This site on a bacterial phosphoesterase poses a mixed chemical problem: a binder must cover small and aliphatic side chains on two helices while accommodating exposed backbone and charged loops at their edges. All structures here are computed, and every effect on binding is a prediction drawn from them, not a measurement.

Target sequence: MRIAVISDTHDRLPGHVSAAIADADEIWHLGDVCMPSILDTLQVLGPKLRVVRGNCDECAAWPLTLDFELAGHRFHLEHIPSRVAPKGSDFFLHGHTHVPRDETIHGVRFLNPGCITRPNRGAPASYAWLRLKEKLAVEWELVRV

Starting minibinder, 63 residues: MRYRPVAEVSHGGISARASERRDGDVTIYQIIIYENGADDFLLIRFRQDGDRLSVLEVRYVRN

Backbone model:
Amino acid sequence: MRIAVISDTHDRLPGHVSAAIADADEIWHLGDVCMPSILDTLQVLGPKLRVVRGNCDECAAWPLTLDFELAGHRFHLEHIPSRVAPKGSDFFLHGHTHVPRDETIHGVRFLNPGCITRPNRGAPASYAWLRLKEKLAVEWELVRV
Amino acid sequence: MRYRPVAEVSHGGISARASERRDGDVTIYQIIIYENGADDFLLIRFRQDGDRLSVLEVRYVRN
């Protein structure tokens, strides 16, 4: 299972990114969509879409958090990271900082795909692939924009 | 079911990415065509059922 993970698109989504993620099984947007037409674009592509609301998002229909099980792993999605994940989480996926992250703290793997348009602190512009494999294997691949 | 990539080509500042999804004996193709550096793209979906090819959707997506 291949999941395209993007965050902090703000005002644009490059066409080459849309093309690359269109063949994903799912697309996860970790917040700060900002321009609602970007969500319409993601819906047109066809993959199942999961969205959490970020700081610039005013759409009440988008949840602040998502918690679910997929391929034997428990995921927590939330735009602004906290120090502590919800009990039982295996993964905490977030955005907000505009800097990629892959770090395990007290048995929870914290992941940030970075920002496509406005990376911070000299980080590259990026998004990520999350691959959920057999025998609970997980791969995380950062892709420079 | 998921699409899987089958081709990507670029020429003259225009790129196209093709992917396919099999649904029994039917194959669904998805082609995304974009200008390099642009946000907008053209999306084409078509269906192949044996020798029969039919267009399912042609959409210009403005970002």

The binder lays its strands across the target helices bearing Ala19 and Thr41, and its loops reach target Arg12, Asp23 and Asp25. Each round edits the binder and is compared with the running best from which it is made.

## Round 1: position 34

The p.Tyr34Thr variant ranks far lower than the start. Tyr34, on strand 3, covers target Gly15, His16 and Ala19, whereas the threonine variant cannot be placed reliably. A short side chain probably fails to span this helical surface.

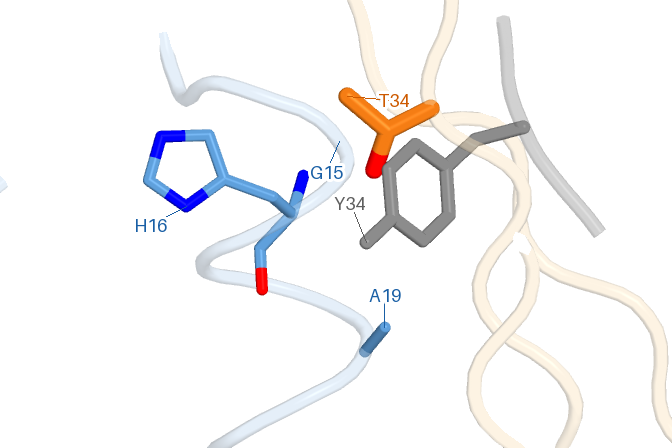
p.Tyr34Thr overlaid on the earlier pose, with the old side chain gray, the new one orange, and target Gly15, His16 and Ala19 blue. These views use one predicted model apiece and draw its polar contacts as dashes; the text counts only contacts that most of the models share.

## Round 2: positions 1 and 30

With p.Met1Ser + p.Gln30Met, the modelled interface improves, and both edits enter the running best. Position 1 makes no steady contact in either form. On strand 3, Gln30 only grazes target Ala22 and Leu45, while Met30 settles against Ala22. Better nonpolar packing is a plausible cause, although neither edit is tested alone.

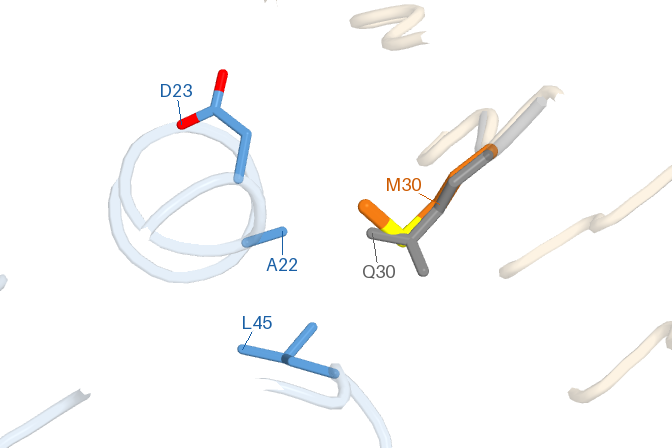
p.Gln30Met beside target Ala22, Asp23 and Leu45.

## Round 3: position 4

The p.Arg4Lys variant is predicted to bind much more weakly. Arg4, on strand 1, brushes target Asp23; lysine keeps the charge but has no lasting contact. Elsewhere, binder Arg45 loses its hydrogen bond to the target Val44 backbone. These small changes do not fully explain the drop.

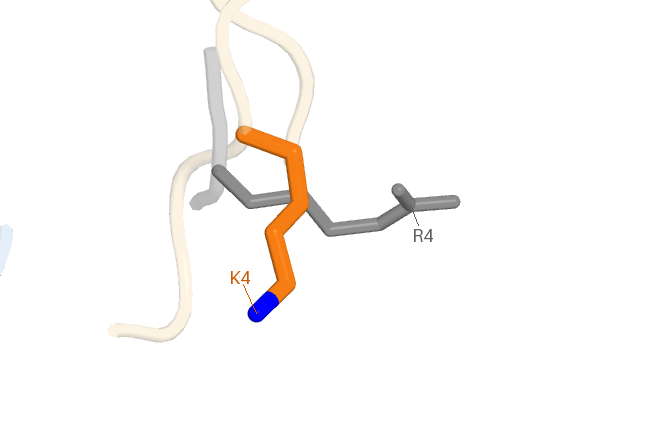
p.Arg4Lys, with the old binder overlaid on the new pose and no target residue close enough to draw.

## Round 4: position 39

After p.Asp39Glu, the design ranks far lower. Binder loop residue Asp39 lies against target Arg12 and Leu13 and forms a salt bridge with Arg12. Glutamate leaves no dependable binding mode despite its identical charge, suggesting that the carboxylate's reach matters.

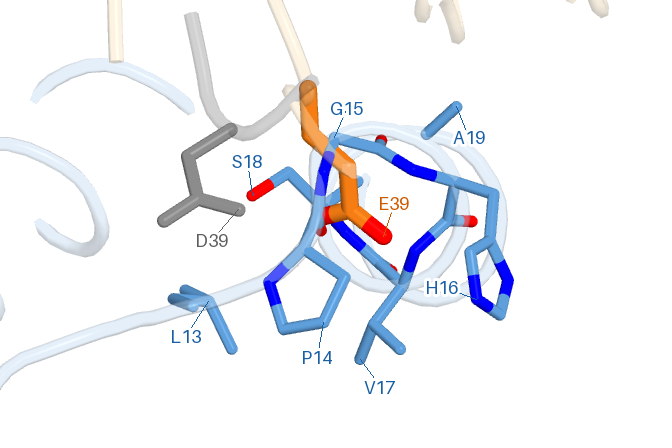
p.Asp39Glu overlaid on the earlier pose, near target Leu13 through Ala19.

## Round 5: position 9

The edit p.Val9Arg makes the modelled interface deteriorate sharply. Val9, on strand 1, has no steady target contact, yet arginine leaves the binder's placement uncertain. Contacts do not explain this; an effect on the binder's own fold is possible.

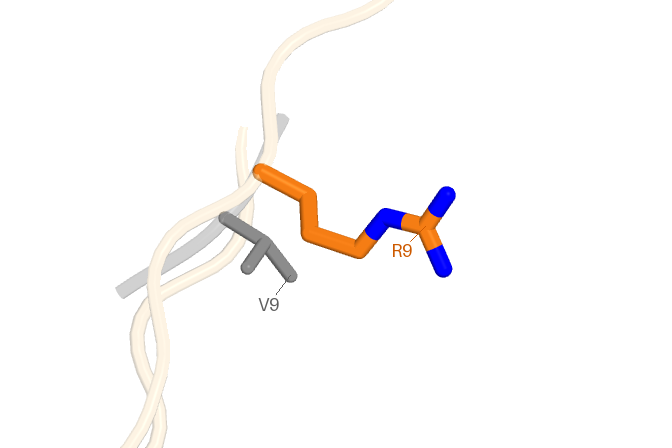
p.Val9Arg overlaid on the earlier pose, with no target residue close enough to draw.

## Round 6: positions 17 and 34

Together, p.Arg17Ile + p.Tyr34Leu rank far lower. Arg17, on strand 2, lies across target Ala19 and Ala20, hydrogen-bonds to the Ala19 backbone and forms a salt bridge with Asp23. Isoleucine merely skims Ala19, and Leu34 retains only target Gly15 from the tyrosine's footprint.

Binder Pro5 and Leu43 gain contacts with target Asp23 and Val44, respectively, while binder Arg2 approaches the like-charged target Arg2. Lost polar bonds and reduced coverage may both contribute.

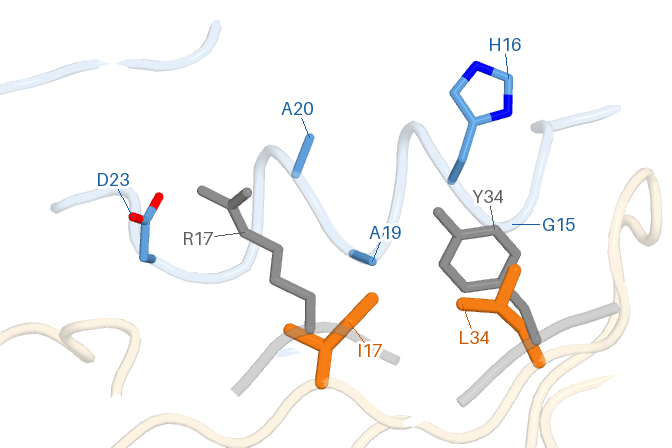
p.Arg17Ile + p.Tyr34Leu beside target Gly15, His16, Ala19, Ala20 and Asp23.

## Round 7: position 59

With p.Arg59Gln, the ranking is about the same, and the edit is not kept. Both side chains rest against target Val44 from strand 5, so this contact appears not to need a positive charge.

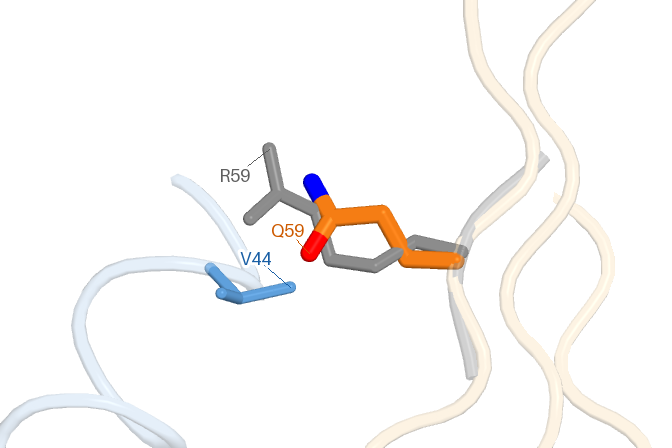
p.Arg59Gln beside target Val44.

## Round 8: position 2

The p.Arg2His variant is predicted to bind about as tightly, and the running best stands. This loop position still touches target Asp25, with a hydrogen bond replacing the salt bridge. The charge pair seems dispensable.

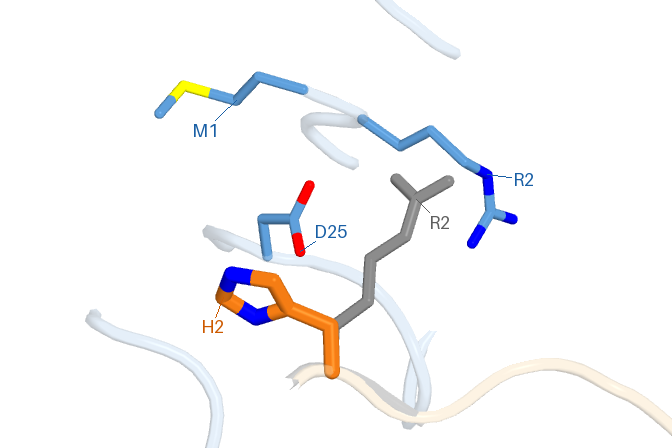
p.Arg2His near target Met1, Arg2 and Asp25.

## Round 9: positions 17 and 32

Under p.Arg17Met + p.Ile32Trp, the modelled interface deteriorates severely. No reliable arrangement replaces the one in which binder Arg17 and Ile32, on strand 3, both meet target Ala19. Methionine cannot reproduce arginine's polar bonds, and tryptophan may crowd the helix, but their effects cannot be separated.

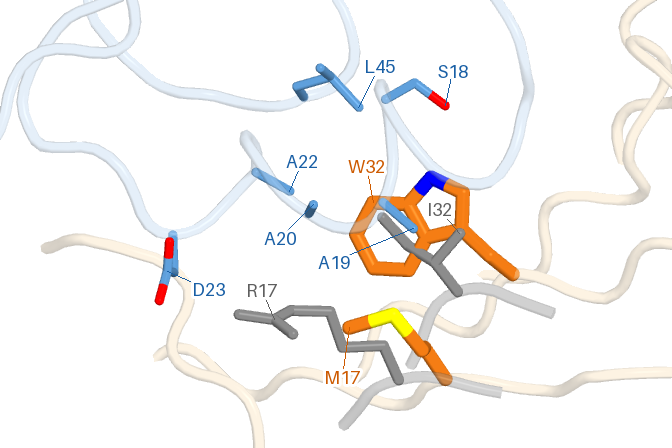
p.Arg17Met + p.Ile32Trp near target Ser18, Ala19, Ala20, Ala22, Asp23 and Leu45.

## Round 10: positions 38 and 41

The pair p.Ala38Val + p.Phe41Tyr ranks far lower. Binder loop residue Ala38 shares a backbone-to-backbone hydrogen bond with target Gly15, and Phe41, on strand 4, nestles among target Ser18, Thr41 and Leu45. The variant has no convincing placement. Valine's branching might disturb the loop, or the added hydroxyl might fit poorly.

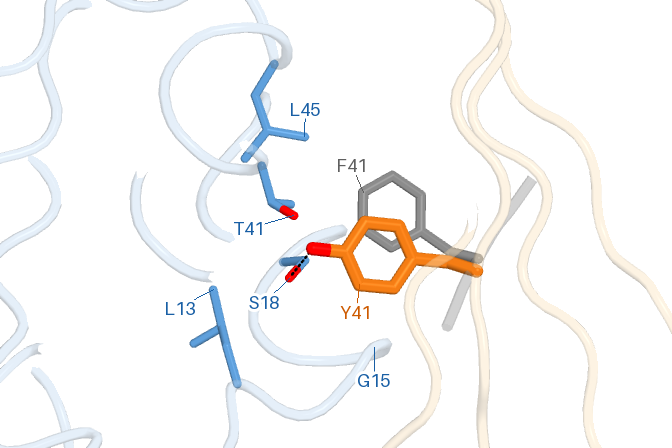
p.Phe41Tyr among target Leu13, Gly15, Ser18, Thr41 and Leu45.

## Round 11: position 63

The p.Asn63Gln variant is predicted to bind more tightly and becomes the running best. At the binder's C-terminus, Asn63 hydrogen-bonds to target Thr41 and the Leu13 backbone. Glutamine keeps the backbone bond but leaves Thr41 to lie against target Arg12, Leu13 and Ile38. Its extra methylene probably allows this broader packing.

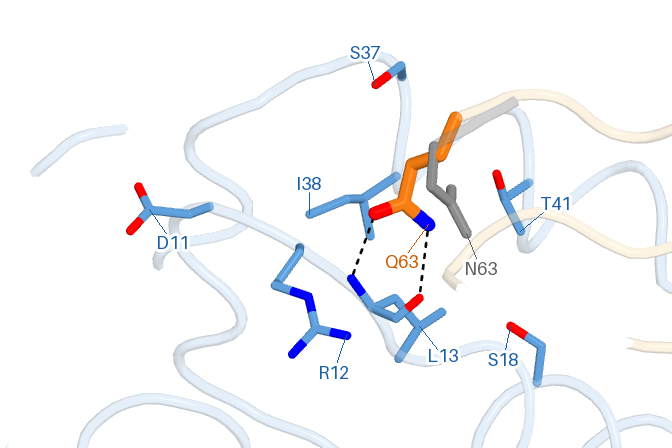
p.Asn63Gln with target residues including Arg12, Leu13, Ile38 and Thr41.

## Round 12: position 59

The edit p.Arg59Val leaves the ranking essentially level and is not carried forward. Valine gives up the contact with target Val44. Meanwhile, binder Leu43 meets target Leu45, and binder Gln63 loses touch with target Arg12. Either the Val44 contact matters little or these changes offset each other.

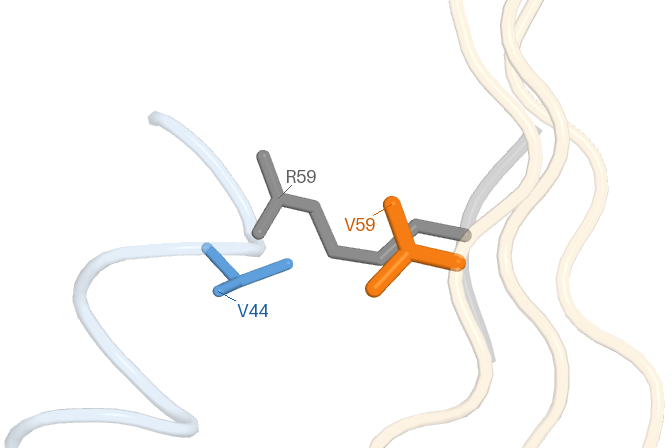
p.Arg59Val near target Val44.

## Round 13: position 3

With p.Tyr3Trp, the design ranks higher and becomes the running best. Both aromatic side chains lean on target Asp23 from a binder loop, and the larger indole may cover it better. Binder Arg2 loses its packing and salt bridge with target Asp25, again suggesting that this pairing is optional.

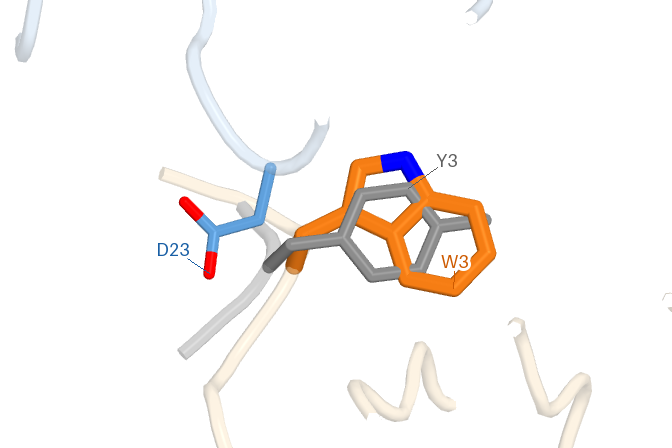
p.Tyr3Trp beside target Asp23.

## Round 14: positions 39 and 59

The combination p.Asp39Leu + p.Arg59Phe is predicted to bind far more weakly. Its position on the target is unresolved, and leucine cannot form the salt bridge to target Arg12. Earlier single edits make position 39 the likelier cause, though a bulky ring near target Val44 could contribute.

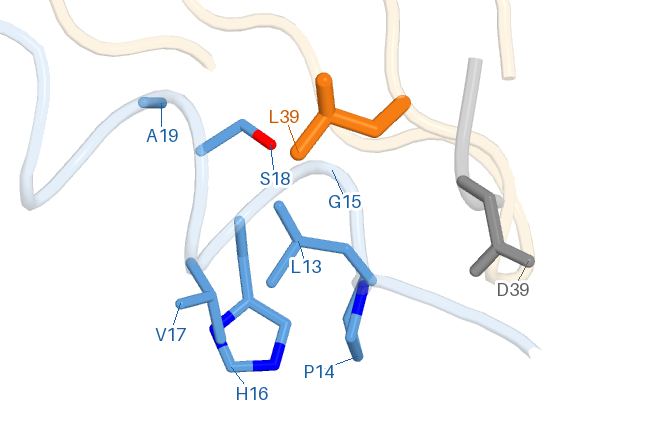
p.Asp39Leu overlaid on the earlier pose, near target Leu13 through Ala19.

## Round 15: position 61

After p.Val61Glu, the modelled interface deteriorates greatly. Val61, on strand 5, sits against target Thr41, while the glutamate variant has no trustworthy placement. Putting a carboxylate into this close contact probably costs too much lost hydration.

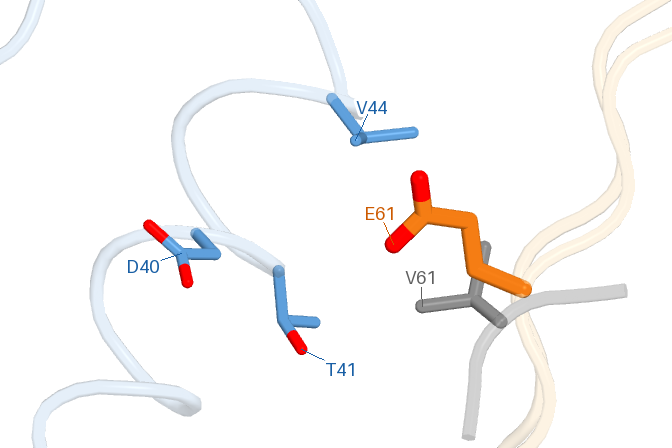
p.Val61Glu overlaid on the earlier pose, near target Asp40, Thr41 and Val44.

## Round 16: position 63

The p.Gln63Gly variant ranks far lower. Gln63 hydrogen-bonds to the target Leu13 backbone and touches Leu13 and Ile38; glycine offers only a hydrogen bond from its own backbone to target Arg12.

The binder shifts, its Ser1 and Arg2 gaining hydrogen bonds around target Ala22 and Asp23 as its Arg17 loses hold of target Ala19 and Ala20. The terminal side chain thus seems to help align the whole interface.

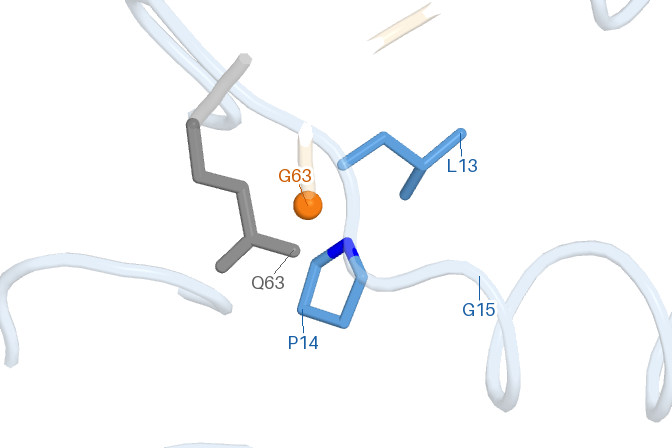
p.Gln63Gly, with the old binder overlaid on the new pose, near target Leu13, Pro14 and Gly15.

## Round 17: position 39

With p.Asp39His, predicted binding is much weaker. Histidine lacks the negative charge that pairs with target Arg12, and no reliable complex emerges. Taken with the glutamate and leucine variants, this suggests that the loop needs both aspartate's charge and its short length.

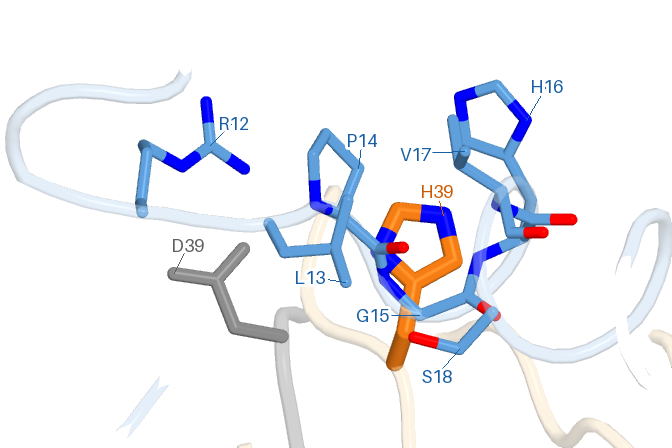
p.Asp39His overlaid on the earlier pose, near target Arg12 through Ser18.

## Round 18: positions 19 and 41

The pair p.Ser19Glu + p.Phe41Ser ranks far lower. In the running best, Ser19 on strand 2 hydrogen-bonds to target Asp23, and Phe41 spans both target helices; the variant cannot be positioned with confidence. Glutamate may repel Asp23 and serine may leave a gap, but neither effect is isolated.

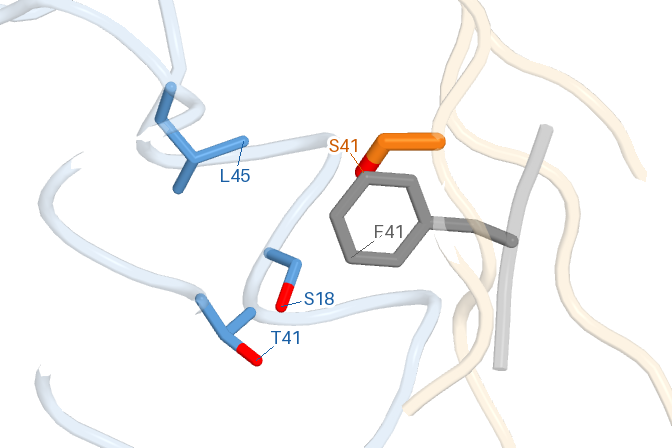
p.Phe41Ser overlaid on the earlier pose, near target Ser18, Thr41 and Leu45.

## The resulting design

The overall best, from round 13, carries p.Met1Ser + p.Tyr3Trp + p.Gln30Met + p.Asn63Gln. It ranks far higher than the start, and its interface is predicted with confidence.

Final sequence: SRWRPVAEVSHGGISARASERRDGDVTIYMIIIYENGADDFLLIRFRQDGDRLSVLEVRYVRQ

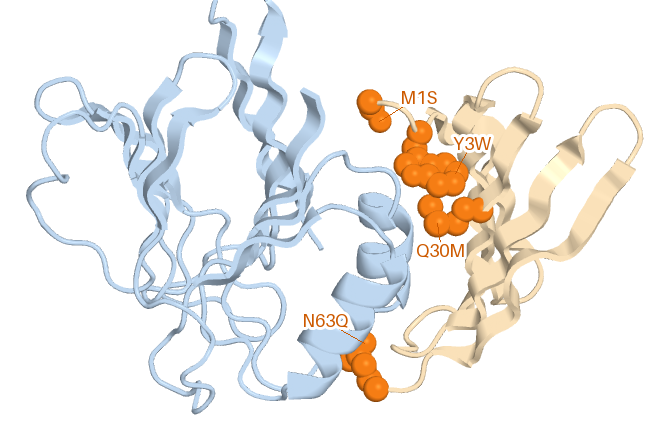
The whole final complex, with the target pale blue, the binder pale orange and side chains that differ from the start as orange spheres.

## What this target wants

The predictions favor aromatic and nonpolar cover for the helices: binder Tyr34 over target Gly15, His16 and Ala19, and binder Phe41 among target Ser18, Thr41 and Leu45. Binder Met30, Ile32 and Val61 meet target Ala22, Ala19 and Thr41, respectively. Support for positions 30, 32 and 41 comes only from combined edits.

At the edges, they favor binder Asp39 against target Arg12, Gln63 reaching target Leu13 and Ile38, and the large ring of Trp3 on target Asp23. Binder Arg17 and Ser19 also give Asp23 polar partners, while binder Ala38 and Arg45 bond to target backbone, though none of these is edited alone. Positions 2 and 59 tolerate the single edits tried.

The predictions argue against shrinking Tyr34, replacing Asp39, putting an acid at position 61 or removing the side chain at 63. They also favor keeping binder Arg4 and Val9, since having little contact with the target does not make a position safe to edit.